# An antibody Fv against the helices and surface loop of TerB

The surface this binder covers on tellurite resistance protein TerB, from Azohydromonas, consists of a short loop and the helices around it. Acidic side chains and arginines are interspersed there with small nonpolar groups.

Target sequence: MSTDRDTDTPEAMARLIALLIVADTKLDPRELAMLDELDAFGRIGIERTEFMRVASELCEELGERLQQRPWLTLSERALIEAELQTVRDPARRRLVARLGAAVITADGRVQDSERVLFDHLLLRWGLTRADVSQAVREDGAGRAS

Starting antibody Fv: VH: QVQLLESGAVLARPGTSVKISCKASGFTLENYAMHWVKQRPGQGLEWIGGNFQYLELAMYDPKFQGRVTITADTSTSTVFMELSSLRSEDTAVYYCAREGHFSFDYWGQGTLVTVSS VL: DIQMTQSPSSLSASVGDRVTITCKASQDISKKLSWYQQKPEKAPKSLIYYADNLADGVPSRFSGSGSGTDYTLTISSLQPEDFATYYCLQLYSLLSTFGGGTKVEIK

Every structure and outcome here is a computed prediction, untested by experiment. Numbering runs sequentially along each chain, without an antibody numbering scheme. Binder residues are marked heavy or light, and unmarked residues belong to the target.

At the start, heavy CDR-H1 and CDR-H3 meet the loop from D107 to V110, CDR-H2 reaches the helices bearing T105, R115 and R129, and the light chain lies toward R30, E37 and the C-terminal tail. Each design is made from the running best and compared with it.

## The heavy chain around the target loop

When introduced into CDR-H3, E to M at heavy position 99 improves predicted binding. Both side chains rest against G108, but methionine does so without bringing a negative charge near D107, which may explain the gain. Nearby, heavy H101 trades its hydrogen bond with R109 for bonds to R30 and D107. This design becomes the running best.

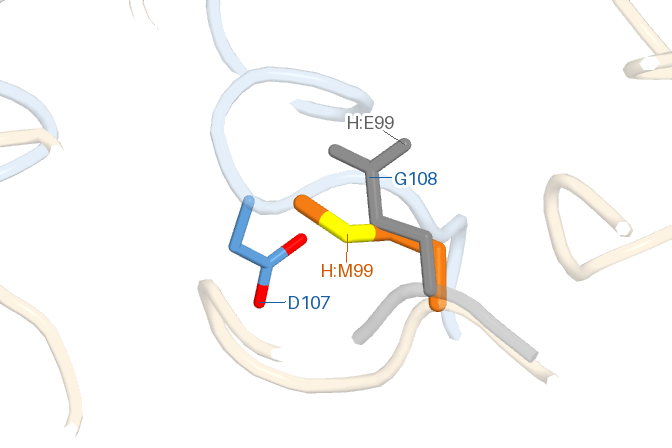
E to M at heavy position 99 beside D107 and G108, with the old side chain gray, the new one orange and target residues blue. In every panel, a dashed line is a polar contact in that particular model; the text follows the consensus of the predictions, so the two can differ.

The next design combines E to A at heavy position 30, M to F at heavy 99 and G to R at heavy 100, and is predicted to bind far less strongly. Heavy A30, in CDR-H1, cannot keep the salt bridges to R115 and R129, while heavy R100 sets a positive charge against R109. Heavy F99 still meets G108, but heavy A33 loses its backbone hydrogen bond there. The electrostatics look unfavorable, although no mutation can be blamed individually.

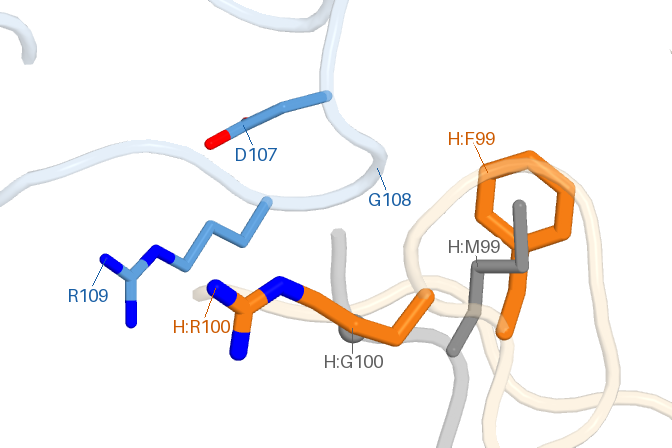
G to R at heavy position 100 and M to F at heavy 99, with D107, G108 and R109.

F to Y at heavy position 102, in CDR-H3, seems to help predicted binding. Either ring lies against R30, A106 and D107, with the same backbone hydrogen bond to D107, and heavy H101 returns to bonding with R109. A hydroxyl may suit these polar surroundings, but the contacts do not clearly explain the gain. The tyrosine is carried forward.

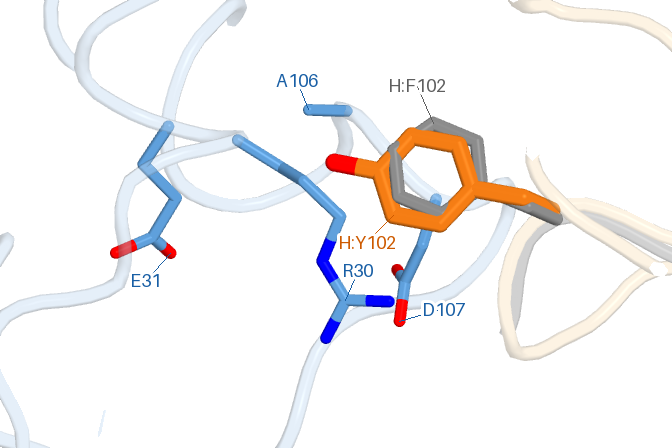
F to Y at heavy position 102, with R30, E31, A106 and D107.

With Y to D at heavy position 54, in CDR-H2, predicted affinity falls sharply. The tyrosine lies across V110, R115, D119 and R129 and hydrogen-bonds to D119, whereas the variant cannot be placed reliably on the target. Aspartate might seem a match for the arginines, but it probably lacks the ring's reach and surface, and D119 could repel it.

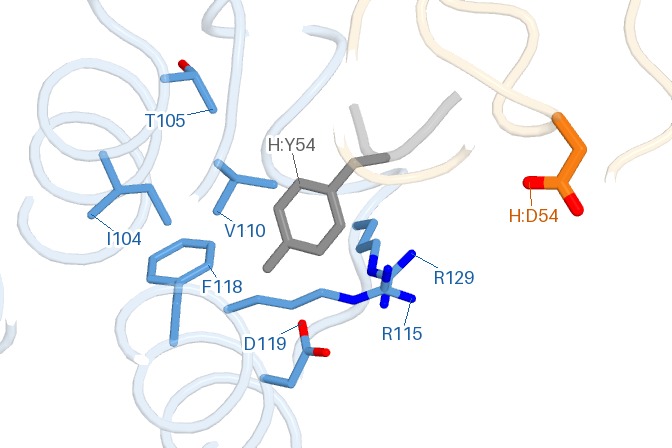
Y to D at heavy position 54, laid onto the earlier design's pose, with V110, R115, D119 and R129.

## The light-chain flank and CDR-H2

In the framework, Y to F at light position 49 has essentially no effect on predicted binding. Both rings only graze R30, so the hydroxyl appears to contribute little. The running best keeps its tyrosine.

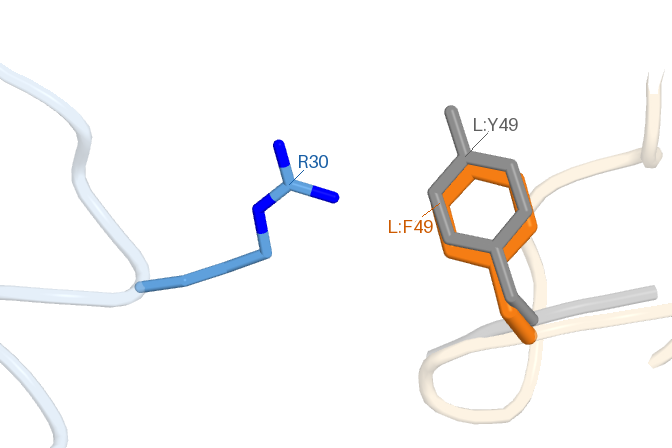
Y to F at light position 49, with R30.

A design carrying T to D at heavy position 28, K to G at light 32 and Y to G at light 92 is predicted to bind much more weakly than the running best. Heavy position 28 stays at the fringe of R115, and both glycines merely brush R30. The salt bridge from light K32, in CDR-L1, to E37 disappears, as does the backbone bond from heavy H101 to D107. The lost charge pair and added loop flexibility are plausible causes that cannot be separated here.

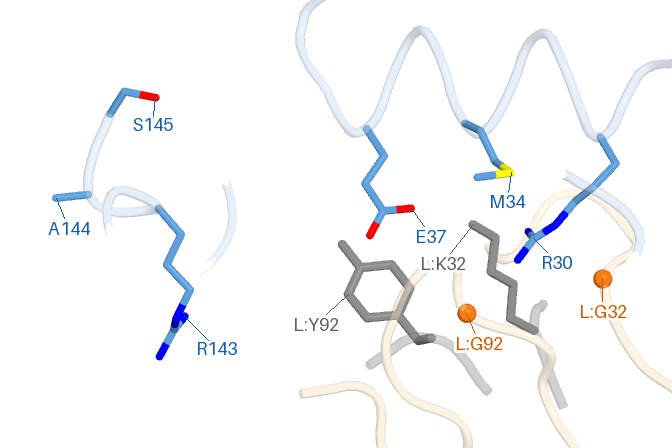
Y to G at light position 92 and K to G at light 32, with R30, M34, E37 and R143 to S145.

Together, Y to Q at heavy position 54, E to V at heavy 56 and Y to F at heavy 102 seem to hurt predicted binding badly. No dependable placement emerges, so the new contacts are unknown. Heavy E56 has little contact to lose, and heavy F102 is a return to the less favored ring. Losing heavy Y54 is the likeliest cause, given the aspartate result, though glutamine is not tested alone.

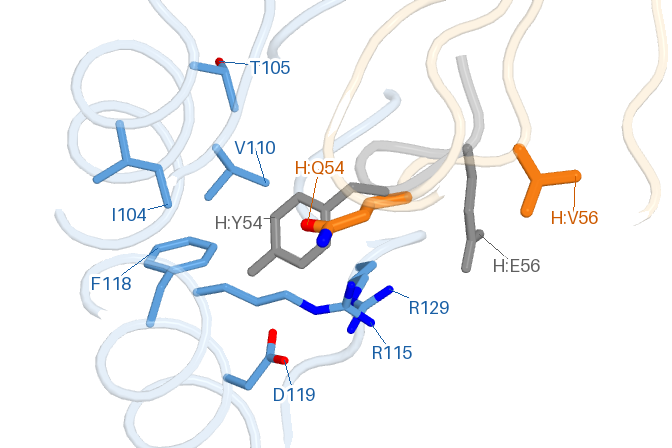
Y to Q at heavy position 54 and E to V at heavy 56, laid onto the earlier design's pose, with V110, R115, D119 and R129.

When F to L at heavy position 52, Y to D at heavy 54 and Y to E at light 92 enter together, predicted affinity drops steeply. The binding arrangement is again uncertain. The heavy F52 ring normally covers T105, G108 and R109, so CDR-H2 gives up further aromatic surface. Since heavy D54 is very damaging alone, this design says little about its companions.

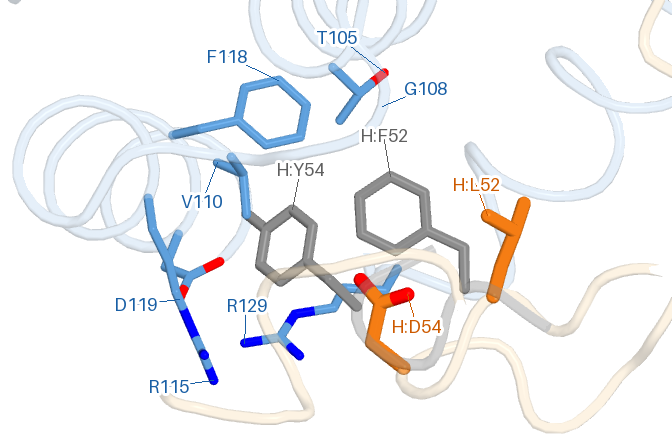
Y to D at heavy position 54 and F to L at heavy 52, laid onto the earlier design's pose, with T105, G108, V110, R115 and D119.

Introduced alone, L to K at heavy position 55 severely impairs predicted binding. This CDR-H2 leucine sits against T105, and with lysine the complex has no trustworthy geometry. A charge is probably costly among nonpolar neighbors such as F118, L122 and V132, especially with R129 close by.

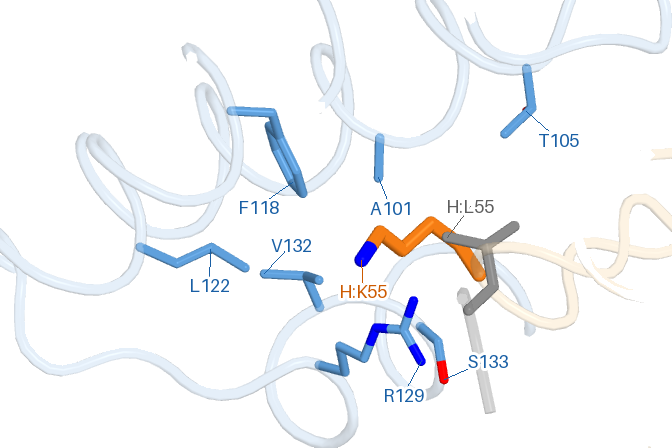
L to K at heavy position 55, with T105, F118, L122, R129 and V132.

The variant with Y to K at light position 92, in CDR-L3, is predicted to bind about as strongly as the running best. The tyrosine only skims E37, R143 and A144. The lysine variant adds a hydrogen bond involving backbone with S145, while heavy H101 shifts partners again. A bond to the presumably mobile tail may be worth little, and this design is not kept.

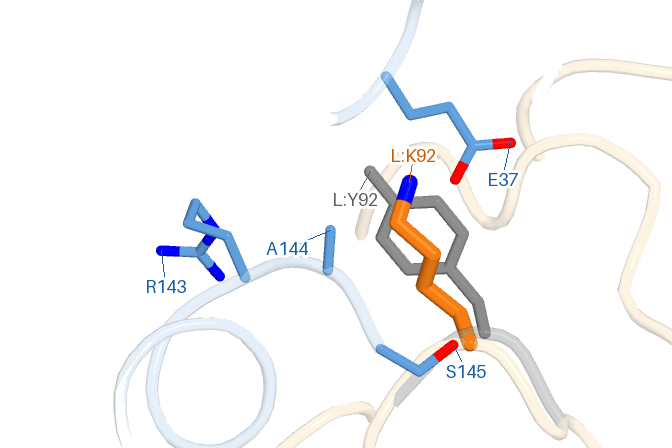
Y to K at light position 92, with E37, R143, A144 and S145.

## The target loop and the rim of the site

Combining A to V at heavy position 58, H to S at heavy 101 and Y to K at light 92 appears to strengthen predicted binding. Heavy S101 gives up the histidine's contacts with R109, but keeps the backbone pairing with D107 and bonds further to that residue. Heavy A33 settles against G108. Heavy V58, like the alanine, scarcely reaches R137, and light K92 remains peripheral. A small polar residue may fit the loop better, but the credit belongs to the combination, and all three mutations join the running best.

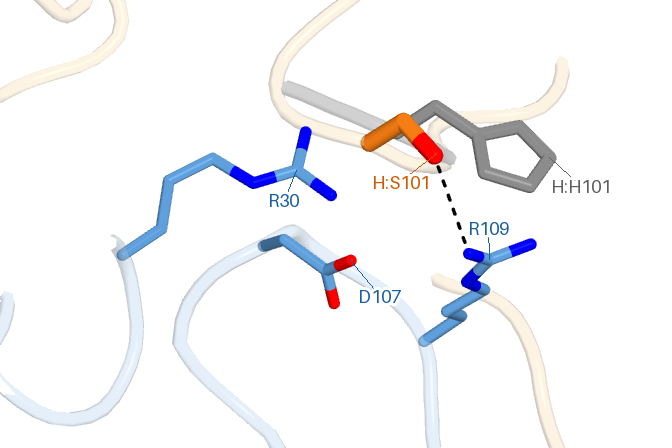
H to S at heavy position 101, with R30, D107 and R109.

With A to L at heavy position 33, in CDR-H1, predicted affinity holds. Leucine retains both the close contact and the backbone hydrogen bond with G108. That bond needs no particular side chain, which may explain the tolerance. Alanine stays.

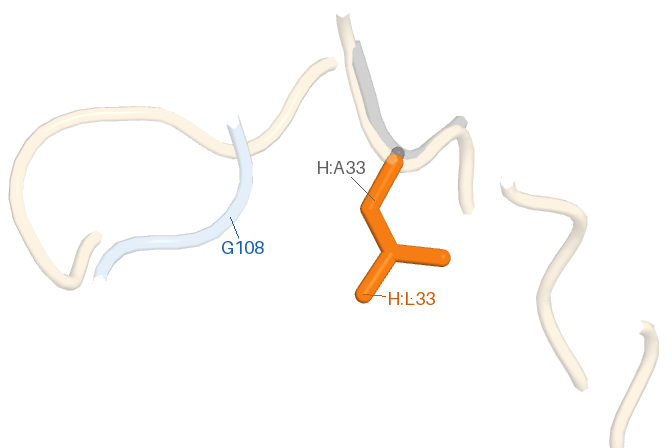
A to L at heavy position 33, with G108.

Introduced together, A to Y at heavy position 33, M to G at heavy 99 and K to Y at light 32 impair predicted binding. Heavy Y33 preserves the bond to G108, but heavy G99 has no side chain to cover that residue. Light Y32 leans on M34 instead of pairing with E37, which light K92 takes over. The new contacts apparently fail to compensate, though the individual costs are unresolved.

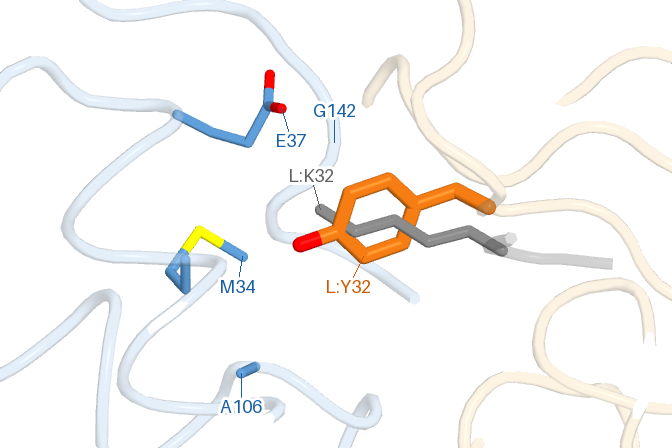
K to Y at light position 32, with M34, E37, A106 and G142.

The variant with G to S at heavy position 100 is expected to bind about as well as the running best. Both residues sit at the margin of D107 and R109, and small contact gains elsewhere bring no clear advantage. There seems to be room for a small neutral side chain, but glycine is retained.

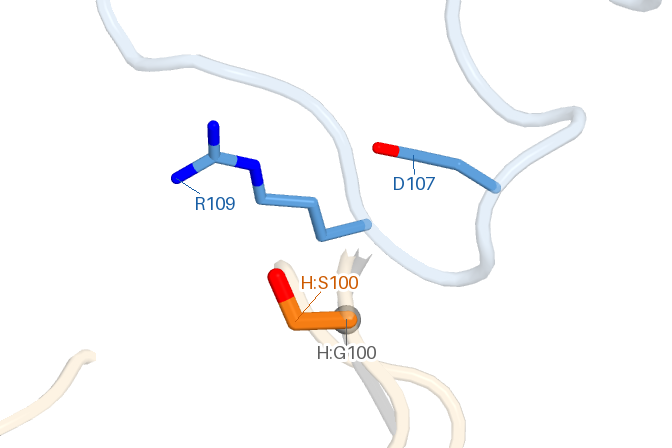
G to S at heavy position 100, with D107 and R109.

Y to P at light position 49 looks neutral for predicted binding. The faint contact with R30 vanishes, while light N53 gains a hydrogen bond to that arginine. As with phenylalanine, this suggests a position of little importance to recognition. Proline is not adopted.

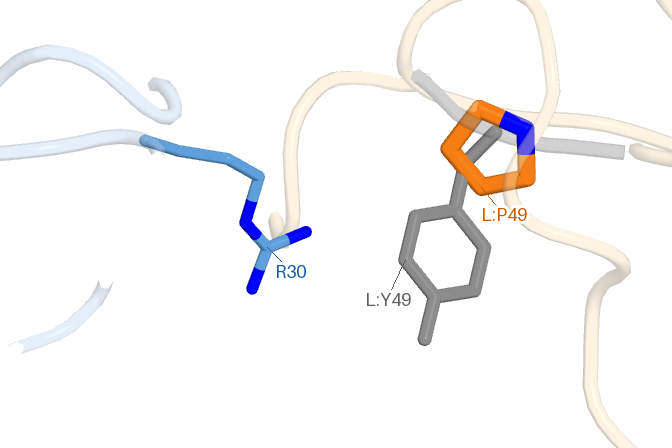
Y to P at light position 49, with R30.

With E to S at heavy position 56, predicted affinity stays level. The glutamate hovers near R129, A130 and R137 without a salt bridge, so removing its charge probably costs little. A new hydrogen bond involving backbone with R137, and a salt bridge from light K92 to E37, yield no net gain. The running best is unchanged.

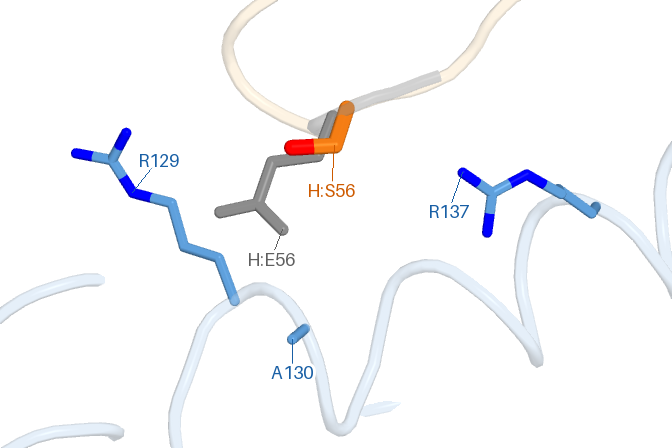
E to S at heavy position 56, with R129, A130 and R137.

In CDR-H1, N to W at heavy position 31 leaves predicted binding about the same. Tryptophan keeps the backbone bond and close contact with V110 but loses the hydrogen bonds to D112 and R115, and heavy E30 loses its salt bridge to R115. The indole now lies against R115, perhaps offsetting those losses. Asparagine remains.

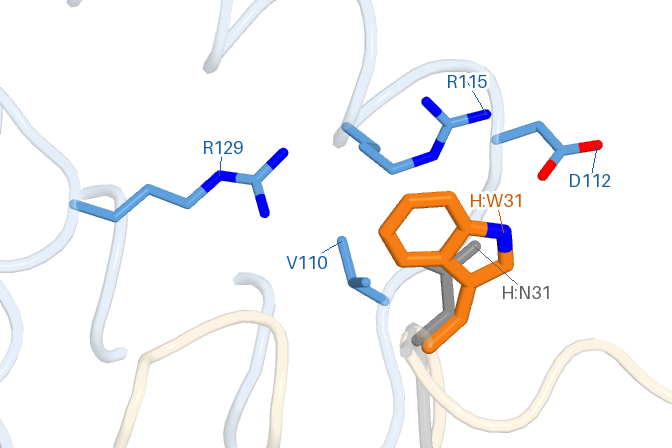
N to W at heavy position 31, with V110, D112, R115 and R129.

## The complete interface

The best design overall carries heavy V58, M99, S101 and Y102 with light K92. It is predicted to bind far better than the start, through a confidently modelled interface.

Final sequence: VH: QVQLLESGAVLARPGTSVKISCKASGFTLENYAMHWVKQRPGQGLEWIGGNFQYLELVMYDPKFQGRVTITADTSTSTVFMELSSLRSEDTAVYYCARMGSYSFDYWGQGTLVTVSS VL: DIQMTQSPSSLSASVGDRVTITCKASQDISKKLSWYQQKPEKAPKSLIYYADNLADGVPSRFSGSGSGTDYTLTISSLQPEDFATYYCLQLKSLLSTFGGGTKVEIK

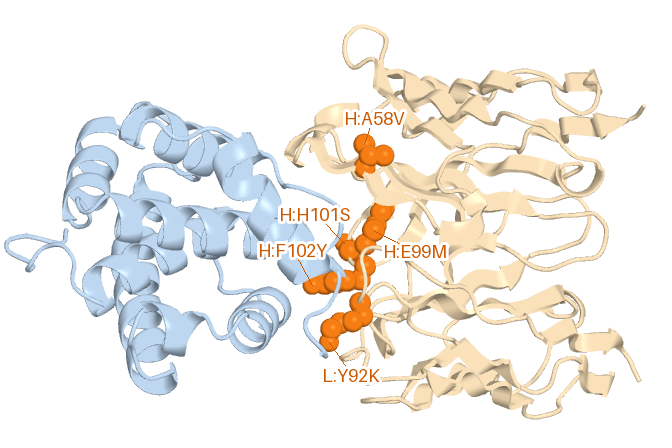
The final complex, with the target pale blue, the binder pale orange and side chains that differ from the start as orange spheres.

The predictions favor a binder that grips the target loop by its backbone, with heavy 31 bonded to V110, heavy 33 to G108, and heavy 101 and 102 to D107. Around those bonds they favor methionine over glutamate at heavy 99, a small neutral residue at heavy 100 and tyrosine at heavy 102. Serine at heavy 101 is supported only in combination.

On the helices, they favor tyrosine at heavy 54, reaching D119, and nonpolar leucine at heavy 55, against T105. Heavy F52 and the charge pairs of heavy E30 with R115 and R129 and of light K32 with E37 look worth keeping, though none is tested alone. Heavy 31, 33 and 56 and light 49 and 92 accept the single substitutions tried, without gain. The clearest things to avoid are aspartate at heavy 54 and lysine at heavy 55, and probably also a positive charge beside R109.